# Mutations in a minibinder against an Alkanindiges antirepressor protein

The starting design is an 80-residue helical minibinder modelled against the antirepressor protein C-terminal domain-containing protein from Alkanindiges, possibly a single domain of that protein. All structures and binding effects here are predictions rather than measurements, and they may be mistaken.

Target sequence: MSSLPNGDYYRQLTLFQQEKQALIDRSICLTEAAKYFGIAPKAFIQQLHGLKLIYKPAKHWLGYQDKLNAGLLVQRPVEFTHSNGETGFRSQVLITPKGMRWLHRYLMPSMA

Starting binder sequence: LEELIRKAEEAFEAGKSIDDIFADLLRGMRNMMGGFGGSSDDDDDDDDADDKNYSPAQARQARRHFNRIIEVIEELEARA

Backbone model:
């Protein structure tokens, strides 16, 4: 009686993961995004930091939660190996297509 | 760039989503400009973010192309 609802619930979770992966596939890392805007990568990243899109709590830039919730950014897991051989994970922040258009409005105001 | 825009309009008529069309246009722009100096996407930390592979002339051309792509996407979105 309840097996079909459980199957639908699991399929819905799988579709959610597929949608997130599709968004990630359409999204662009920070240094590549800078090249689309024609801005030096370090300068671009500092501008994103000043706009409160990203912050660097350790080694890697991450997106602020409100910007992730707004769909401007997305984070994907990246696996790495510690020097002691243990596997670790970090997040890599990417700029979504929505975020690229949003940034265009802020970073390309030269038509004023 | 006009070839990419024509393909984008064909994809729009075929029912492709705006987000997918935009991603394809950006990818095509990247390829048309000879790549952006490699694909170190996983290592876009500030230590790897330098200016040595991006001339002012390339920067100006990239801005022109990206502005054109944005205009195309906004026009297609208005038609949808």
């Amino acid at each position: 009686m309840s097996s079909l609802p459980n199957g639908d619930y699991y399929r819905q979770l799988t579709l959610f993961q597929q949608e997130k992966q599709a968004l990630i596939d359409r999204s662009i890392c920070l240094t590549e995004a800078a090249k689309y805007f024609g801005i030096a990568p370090k300068a671009f990243i500092q501008q994103l930091h000043g706009l409160k899109l990203i912050y660097k709590p350790a080694k890697h830039w991450l997106g602020y939660q409100d910007k992730l919730n707004a769909g401007l950014l997305v984070q994907r897991p990246v696996e790495f190996t510690h020097s002691n051989g243990e596997t670790g994970f970090r997040s890599q922040v990417l700029i979504t297509p929505k975020g690229m258009r949003w940034l265009h409005r802020y970073l390309m105001p030269s038509m004023a | 760039l006009e070839e990419l825009i024509r393909k984008a309009e064909e994809a729009f008529e075929a029912g492709k989503s705006i987000d997918d069309i935009f991603a394809d246009l950006l990818r095509g722009m990247r390829n048309m400009m000879g790549g952006f100096g490699g694909s170190s996407d996983d290592d876009d930390d500030d230590d790897d973010a330098d200016d040595k592979n991006y001339s002012p002339a390339q920067a100006r051309q990239a801005r022109r192309h990206f502005n054109r792509i944005i205009e195309v996407i906004e026009e297609l979105e208005a038609r949808a």

The binder meets the target with its second and third helices and the aspartate-rich loop between them. Binder Phe22, Leu26, Met29 and Phe66 gather on a largely nonpolar patch formed by target Tyr36, Phe37, Pro97 and Met100. Around it, binder Asp20, Arg30 and Glu77 make salt bridges with target Arg26, Glu32 and Arg101, respectively, while the loop reaches toward target Pro41, Lys42 and Lys56. All mutations are in the binder, and the starting design is the first running best.

1. D20Y performs about as well as the running best in silico and is not kept. Binder Asp20, in helix 2, forms a salt bridge with target Arg26, whereas the tyrosine finds no stable partner. The original bridge may be dispensable, or a new one between binder Asp44 and target Arg90 may offset its loss.

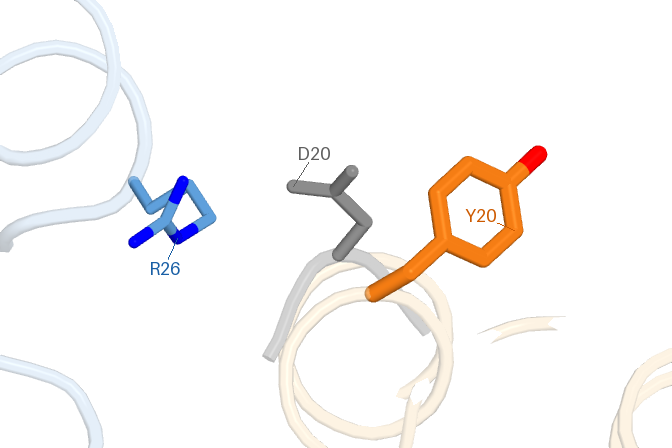
D20Y near target Arg26, with the old side chain in gray, the new one in orange and target residues in blue. Only one of the repeated predictions is pictured each time, with dashes for its possible hydrogen bonds; some don't hold up in repeat predictions, and the text doesn't count them.

2. The F66D mutant underperforms by a wide margin in silico. Binder Phe66, in helix 3, rests against target Tyr36, Phe37, Met100 and His104. Aspartate retains only His104, with which it forms a hydrogen bond, and the binder shifts position. Placing a charge against this nonpolar surface probably costs much more than the hydrogen bond returns.

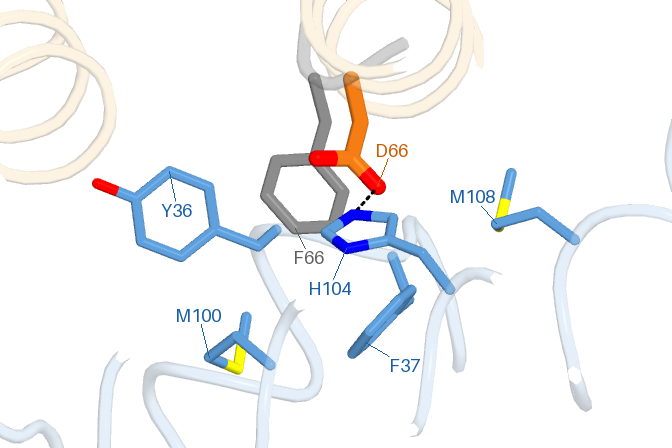
F66D with target Tyr36, Phe37, Met100, His104 and Met108.

3. With F66Y, the binder underperforms the running best in silico. The ring still meets target Tyr36, Phe37 and Met100, and the tyrosine adds a hydrogen bond to the Met100 backbone. However, the pose moves and binder Leu26 loses its hold on target Tyr36. Accommodating even a hydroxyl here appears to disturb the neighboring contacts.

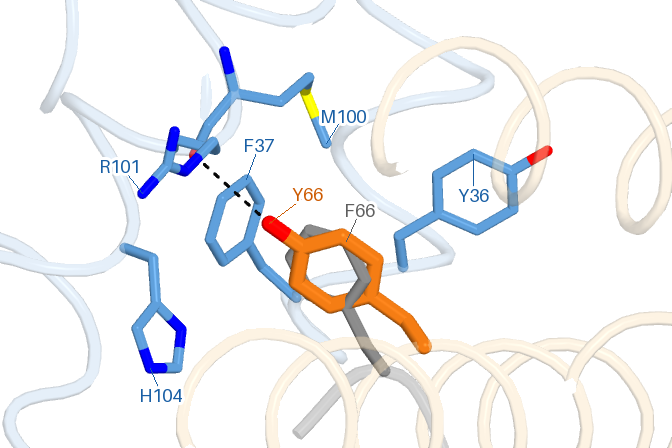
F66Y with target Tyr36, Phe37, Met100, Arg101 and His104.

4. M29F and E74L together underperform heavily in silico. In helix 2, Phe29 touches target Tyr36 just as the methionine does. In helix 3, Glu74 only grazes target Arg101, and leucine has no lasting contact. Binder Phe36 also loses its hydrogen bond to the Lys35 region of the target. These modest changes do not explain so large a drop, and neither mutation can be singled out.

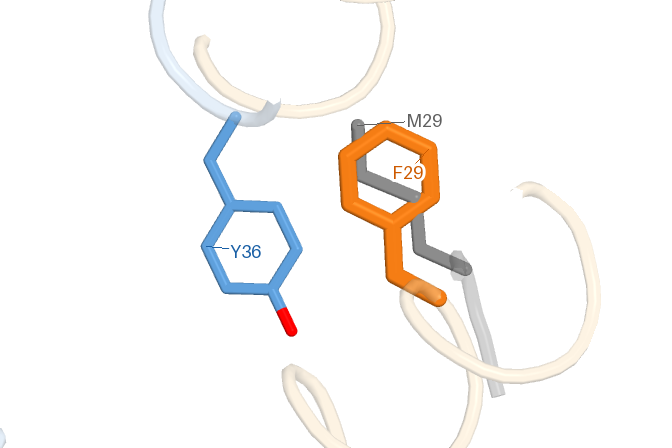
M29F beside target Tyr36.

5. The mutant carrying D46L and I70F underperforms in silico. In the loop, Leu46 trades the aspartate's salt bridge with target Lys56 for contact with target Thr31, Pro41, Lys42 and Ile45. In helix 3, Phe70 keeps the isoleucine's partners, target Arg101 and His104, but binder Ile73 comes away from Arg101. Either the lost charge or the bulkier ring could be responsible.

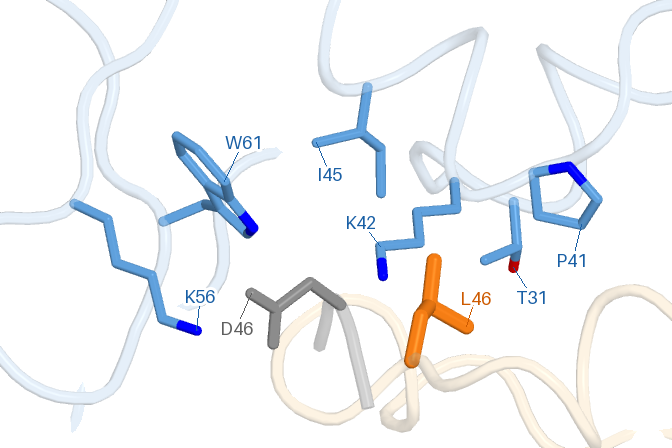
D46L with target Thr31, Pro41, Lys42, Ile45, Lys56 and Trp61.

6. R63W leaves performance in silico essentially unchanged and is not carried forward. Binder Arg63, in helix 3, lies along target Phe37 and Met108 and hydrogen-bonds to the backbone of target Gly38. Tryptophan gives up that bond and sits against Phe37 and His104. The pose shifts, bringing binder Leu26 onto target Pro97 and Met100, so gains and losses may roughly cancel.

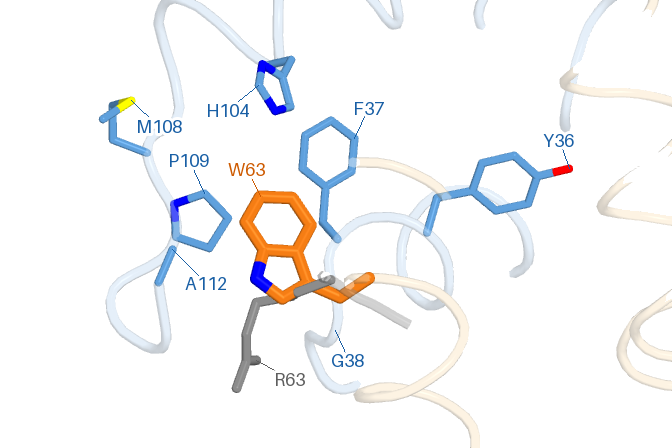
R63W with target residues including Phe37, Gly38, His104 and Met108.

7. The F66L mutant is on a par with the running best in silico, and the starting design stays in place. Leucine keeps contact with target Phe37 and His104 but no longer reaches Tyr36 or Met100. Taken with the aspartate and tyrosine results, this suggests that position 66 needs a nonpolar side chain, though not necessarily an aromatic one.

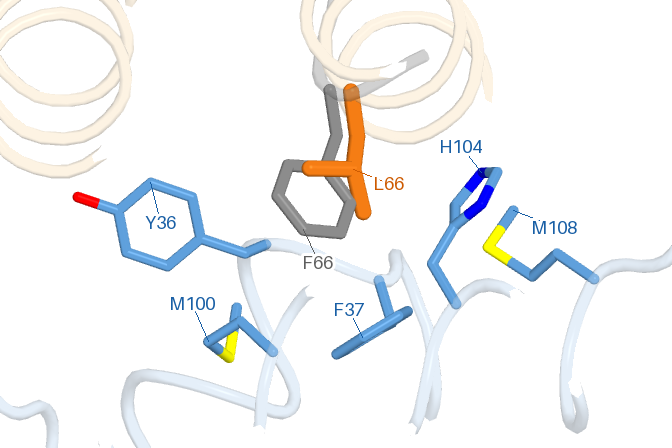
F66L with target Tyr36, Phe37, Met100, His104 and Met108.

8. D44A outperforms the starting design in silico and becomes the running best. Neither aspartate nor alanine at this loop position holds a steady contact with the target. Nearby, however, binder Asp46 now lies against target Leu30 and hydrogen-bonds to the backbone of target Leu30 and Thr31. The benefit is probably indirect: removing one charge from a crowded run of aspartates may let the loop settle differently.

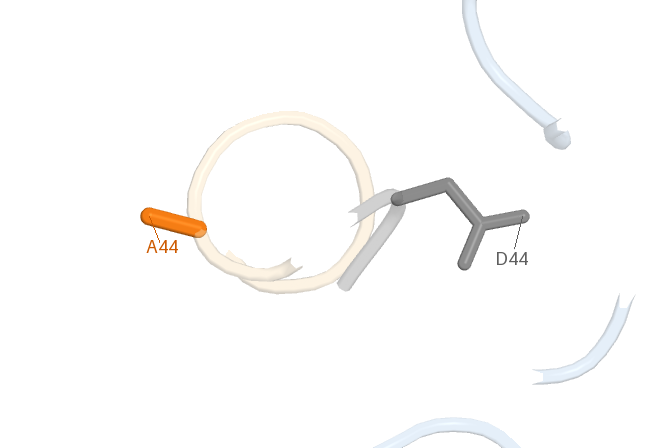
D44A, with the old binder overlaid on the new pose and no target residue near enough to be drawn.

9. Combining F22W with E74P yields a mutant that underperforms the new running best in silico. Binder Phe22, in helix 2, covers target Pro97, Met100 and Arg101. Tryptophan adds a hydrogen bond to the Pro97 backbone but loses Met100, and binder Leu26 parts from target Tyr36. Pro74 loses the glutamate's faint contact with Arg101 and may also distort helix 3, so the cause is unresolved.

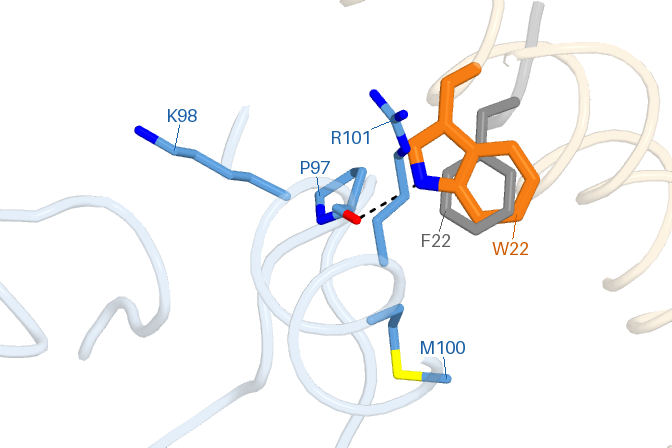
F22W with target Pro97, Lys98, Met100 and Arg101.

10. The D19W and F36Q pair underperforms in silico. In helix 2, Trp19 spreads over target Leu23, Arg26 and Pro97, whereas the aspartate merely brushes target Arg101. At the far end of that helix, binder Phe36 lies against target Glu32, Lys35 and Tyr36, and glutamine holds none of them. The new surface may not repay the lost one, although the two effects are not separated.

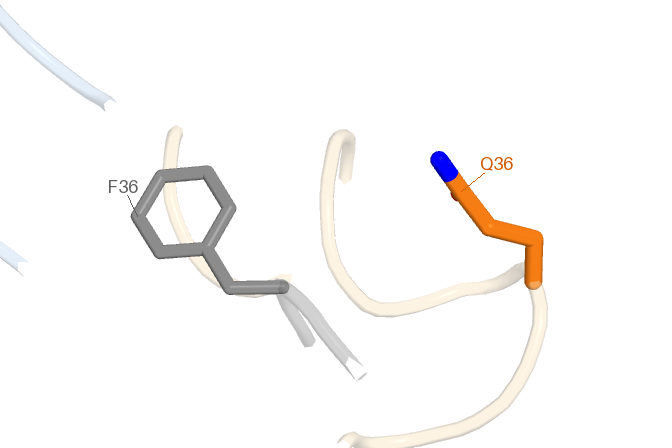
F36Q, with the old binder overlaid on the new pose and no target residue within drawing range.

11. Two loop mutations, D45H and Y54W, give a mutant that underperforms in silico. Position 45 only skims target Thr31 with either side chain. Binder Tyr54 touches target Ile39 and Ala40, and tryptophan extends this to Lys35, Gly38 and Pro41. Meanwhile, binder Phe36 loses target Glu32 and Tyr36, so the larger ring may gain its footprint at a neighbor's expense. A contribution from His45 cannot be excluded.

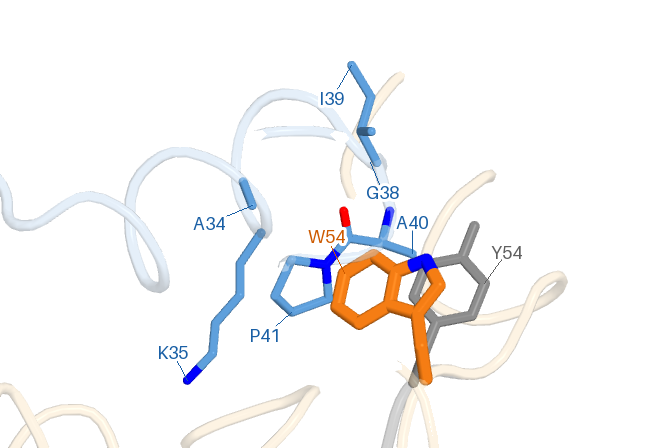
Y54W with target Ala34, Lys35, Gly38, Ile39, Ala40 and Pro41.

12. On its own, L26V underperforms the running best in silico. Binder Leu26, in helix 2, contacts target Tyr36 and Met100, and its backbone hydrogen-bonds to Tyr36. Valine touches target Ile28 and Tyr36 but loses both Met100 and the hydrogen bond, while binder Phe36 slips off target Glu32 and Lys35. A shorter, β-branched residue, less suited to a helix, probably seats this segment less well.

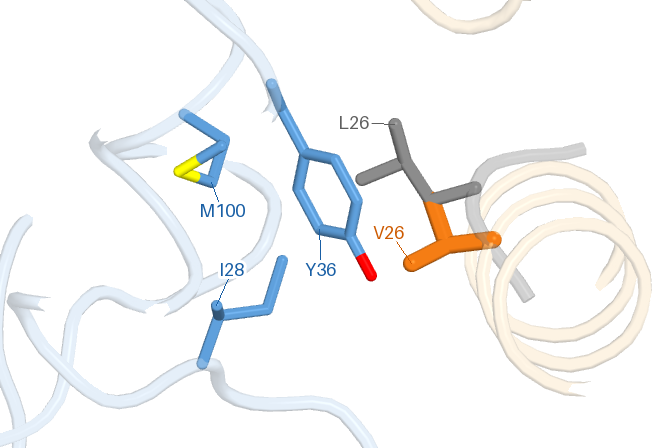
L26V with target Ile28, Tyr36 and Met100.

13. A49P together with F66L outperforms the running best in silico, and both are carried forward. Binder Ala49 makes only glancing contact with the target, whereas proline nestles against target Pro41, Lys42 and Ile45. Leu66 again keeps target Phe37 and His104 while losing Tyr36 and Met100. Because F66L alone is neutral in the starting design, the gain more likely comes from proline, which adds nonpolar surface and may stiffen the loop.

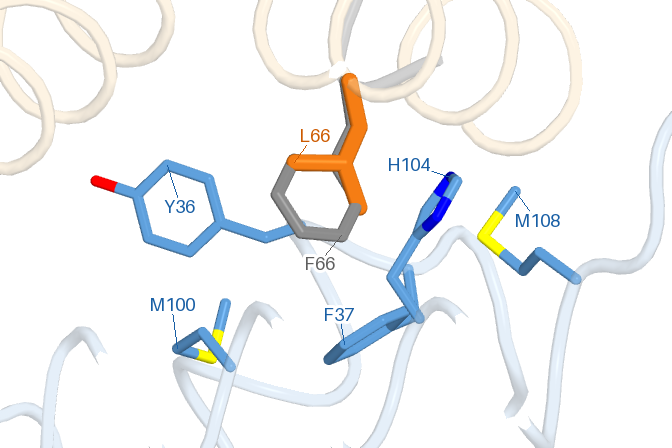
F66L, in this double mutant, with target Tyr36, Phe37, Met100, His104 and Met108.

14. The mutant with D19N and A23V, both in helix 2, outperforms in silico and takes over as the running best. Valine keeps the alanine's contact with target Arg26 and also reaches target Pro97. Position 19 stays peripheral, its light touch moving from Pro97 to Arg26. Better filling of the space beside Pro97 is a plausible explanation, but removing the charge at position 19 may contribute as well.

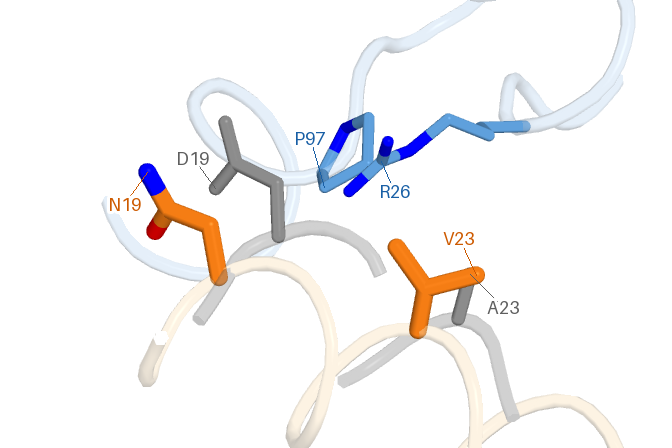
A23V and D19N with target Arg26 and Pro97.

15. With D45G and D47G in the loop, the binder underperforms in silico. Position 45 remains marginal, but binder Asp47 is well connected, touching target Lys59 and hydrogen-bonding with target Lys56, His60 and Trp61. Glycine retains only a backbone hydrogen bond to Trp61. Binder Asp46 leaves target Leu30 and Thr31 for His60, Trp61 and Arg90. Lost side-chain contacts and added flexibility could both play a part.

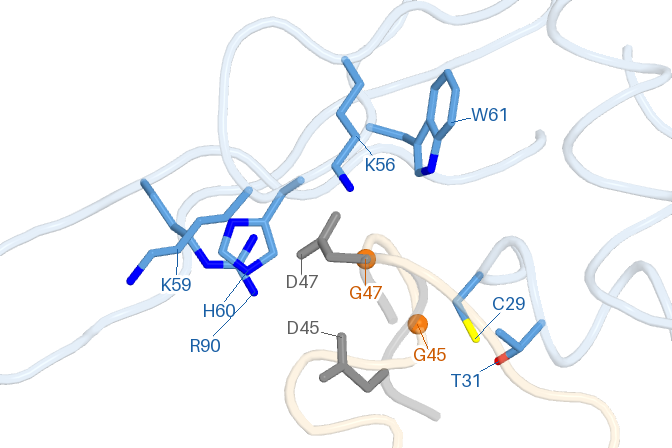
D47G and D45G with target residues including Thr31, Lys56, Lys59, His60, Trp61 and Arg90.

16. L26P underperforms severely in silico. Binder Leu26 holds target Tyr36 through side-chain contact and a backbone hydrogen bond, but the proline mutant cannot be placed reliably on the target, so its contacts are unknown. Proline lacks the amide hydrogen that a helix uses internally, and it probably disrupts helix 2 where it crosses the nonpolar patch.

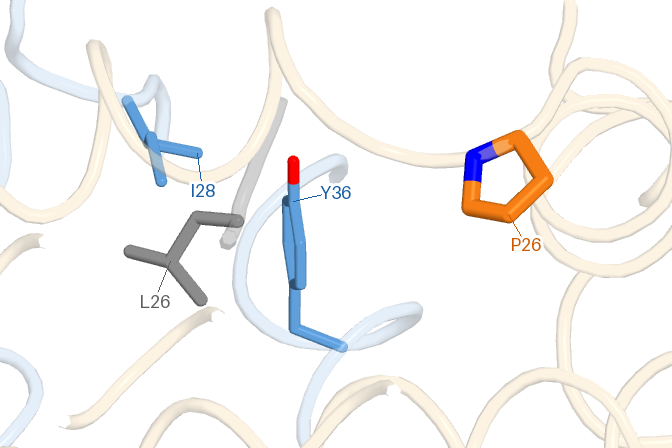
L26P overlaid on the earlier design's pose, with target Ile28 and Tyr36.

17. The D51A mutant underperforms the running best by a large margin in silico. Binder Asp51, in the loop, sits against target Lys42 and hydrogen-bonds to its backbone, while alanine scarcely reaches target Pro41. Binder Asp46 also loses its bonds to target Leu30 and Thr31. This suggests that Asp51 is an anchor that helps position the rest of the loop.

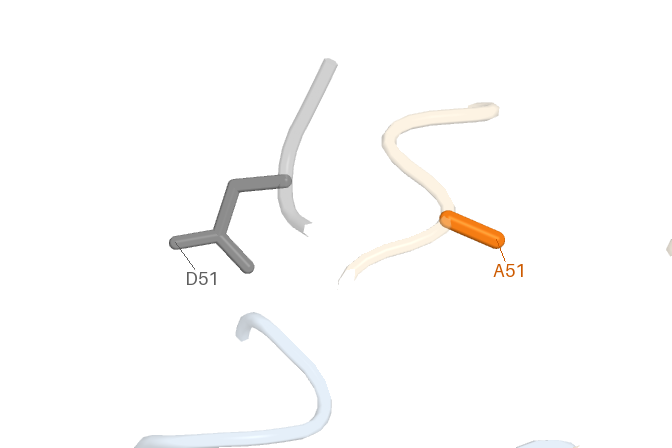
D51A, with the old binder overlaid on the new pose and no target residue close enough to appear.

The best design overall is the mutant from paragraph 14, which carries D19N, A23V, D44A, A49P and F66L. It far outperforms the starting design in silico, and its interface is predicted with confidence.

Final binder sequence: LEELIRKAEEAFEAGKSINDIFVDLLRGMRNMMGGFGGSSDDDADDDDPDDKNYSPAQARQARRHLNRIIEVIEELEARA

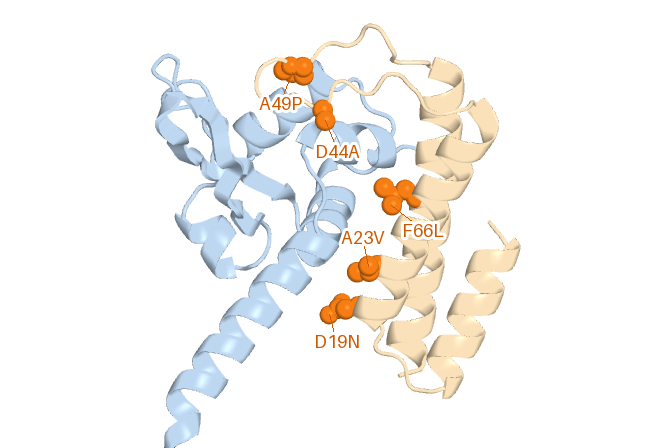
The final complex, with the target in pale blue, the binder in pale orange and side chains that differ from the start as orange spheres.

Against this target, the predictions favor nonpolar side chains of moderate size over the patch formed by target Tyr36, Phe37, Pro97 and Met100. Binder Phe22, Val23, Leu26, Met29 and Leu66 fill that role, with leucine preferred to valine at position 26 and either leucine or phenylalanine suitable at 66. At the rim, binder Arg30 and Glu77 pair with target Glu32 and Arg101, Asn67 hydrogen-bonds to target His104, and Ile70 and Ile73 lie along Arg101. These rim contacts persist in the final model, but none is tested in isolation. Positions 20 and 63 appear more tolerant.

In the loop, the predictions favor aspartates that have definite hydrogen-bond partners: binder Asp46 at target Leu30 and Thr31, Asp47 at target His60 and Trp61, and especially Asp51 at target Lys42. They prefer alanine to the unpartnered aspartate at position 44, and probably proline at 49, against target Pro41 and Ile45. They disfavor a charge or hydroxyl at position 66, proline at 26, alanine at 51 and paired glycines at 45 and 47. Adding larger aromatic residues brings no predicted gain in any mutant tried, even where the new ring touches more of the target.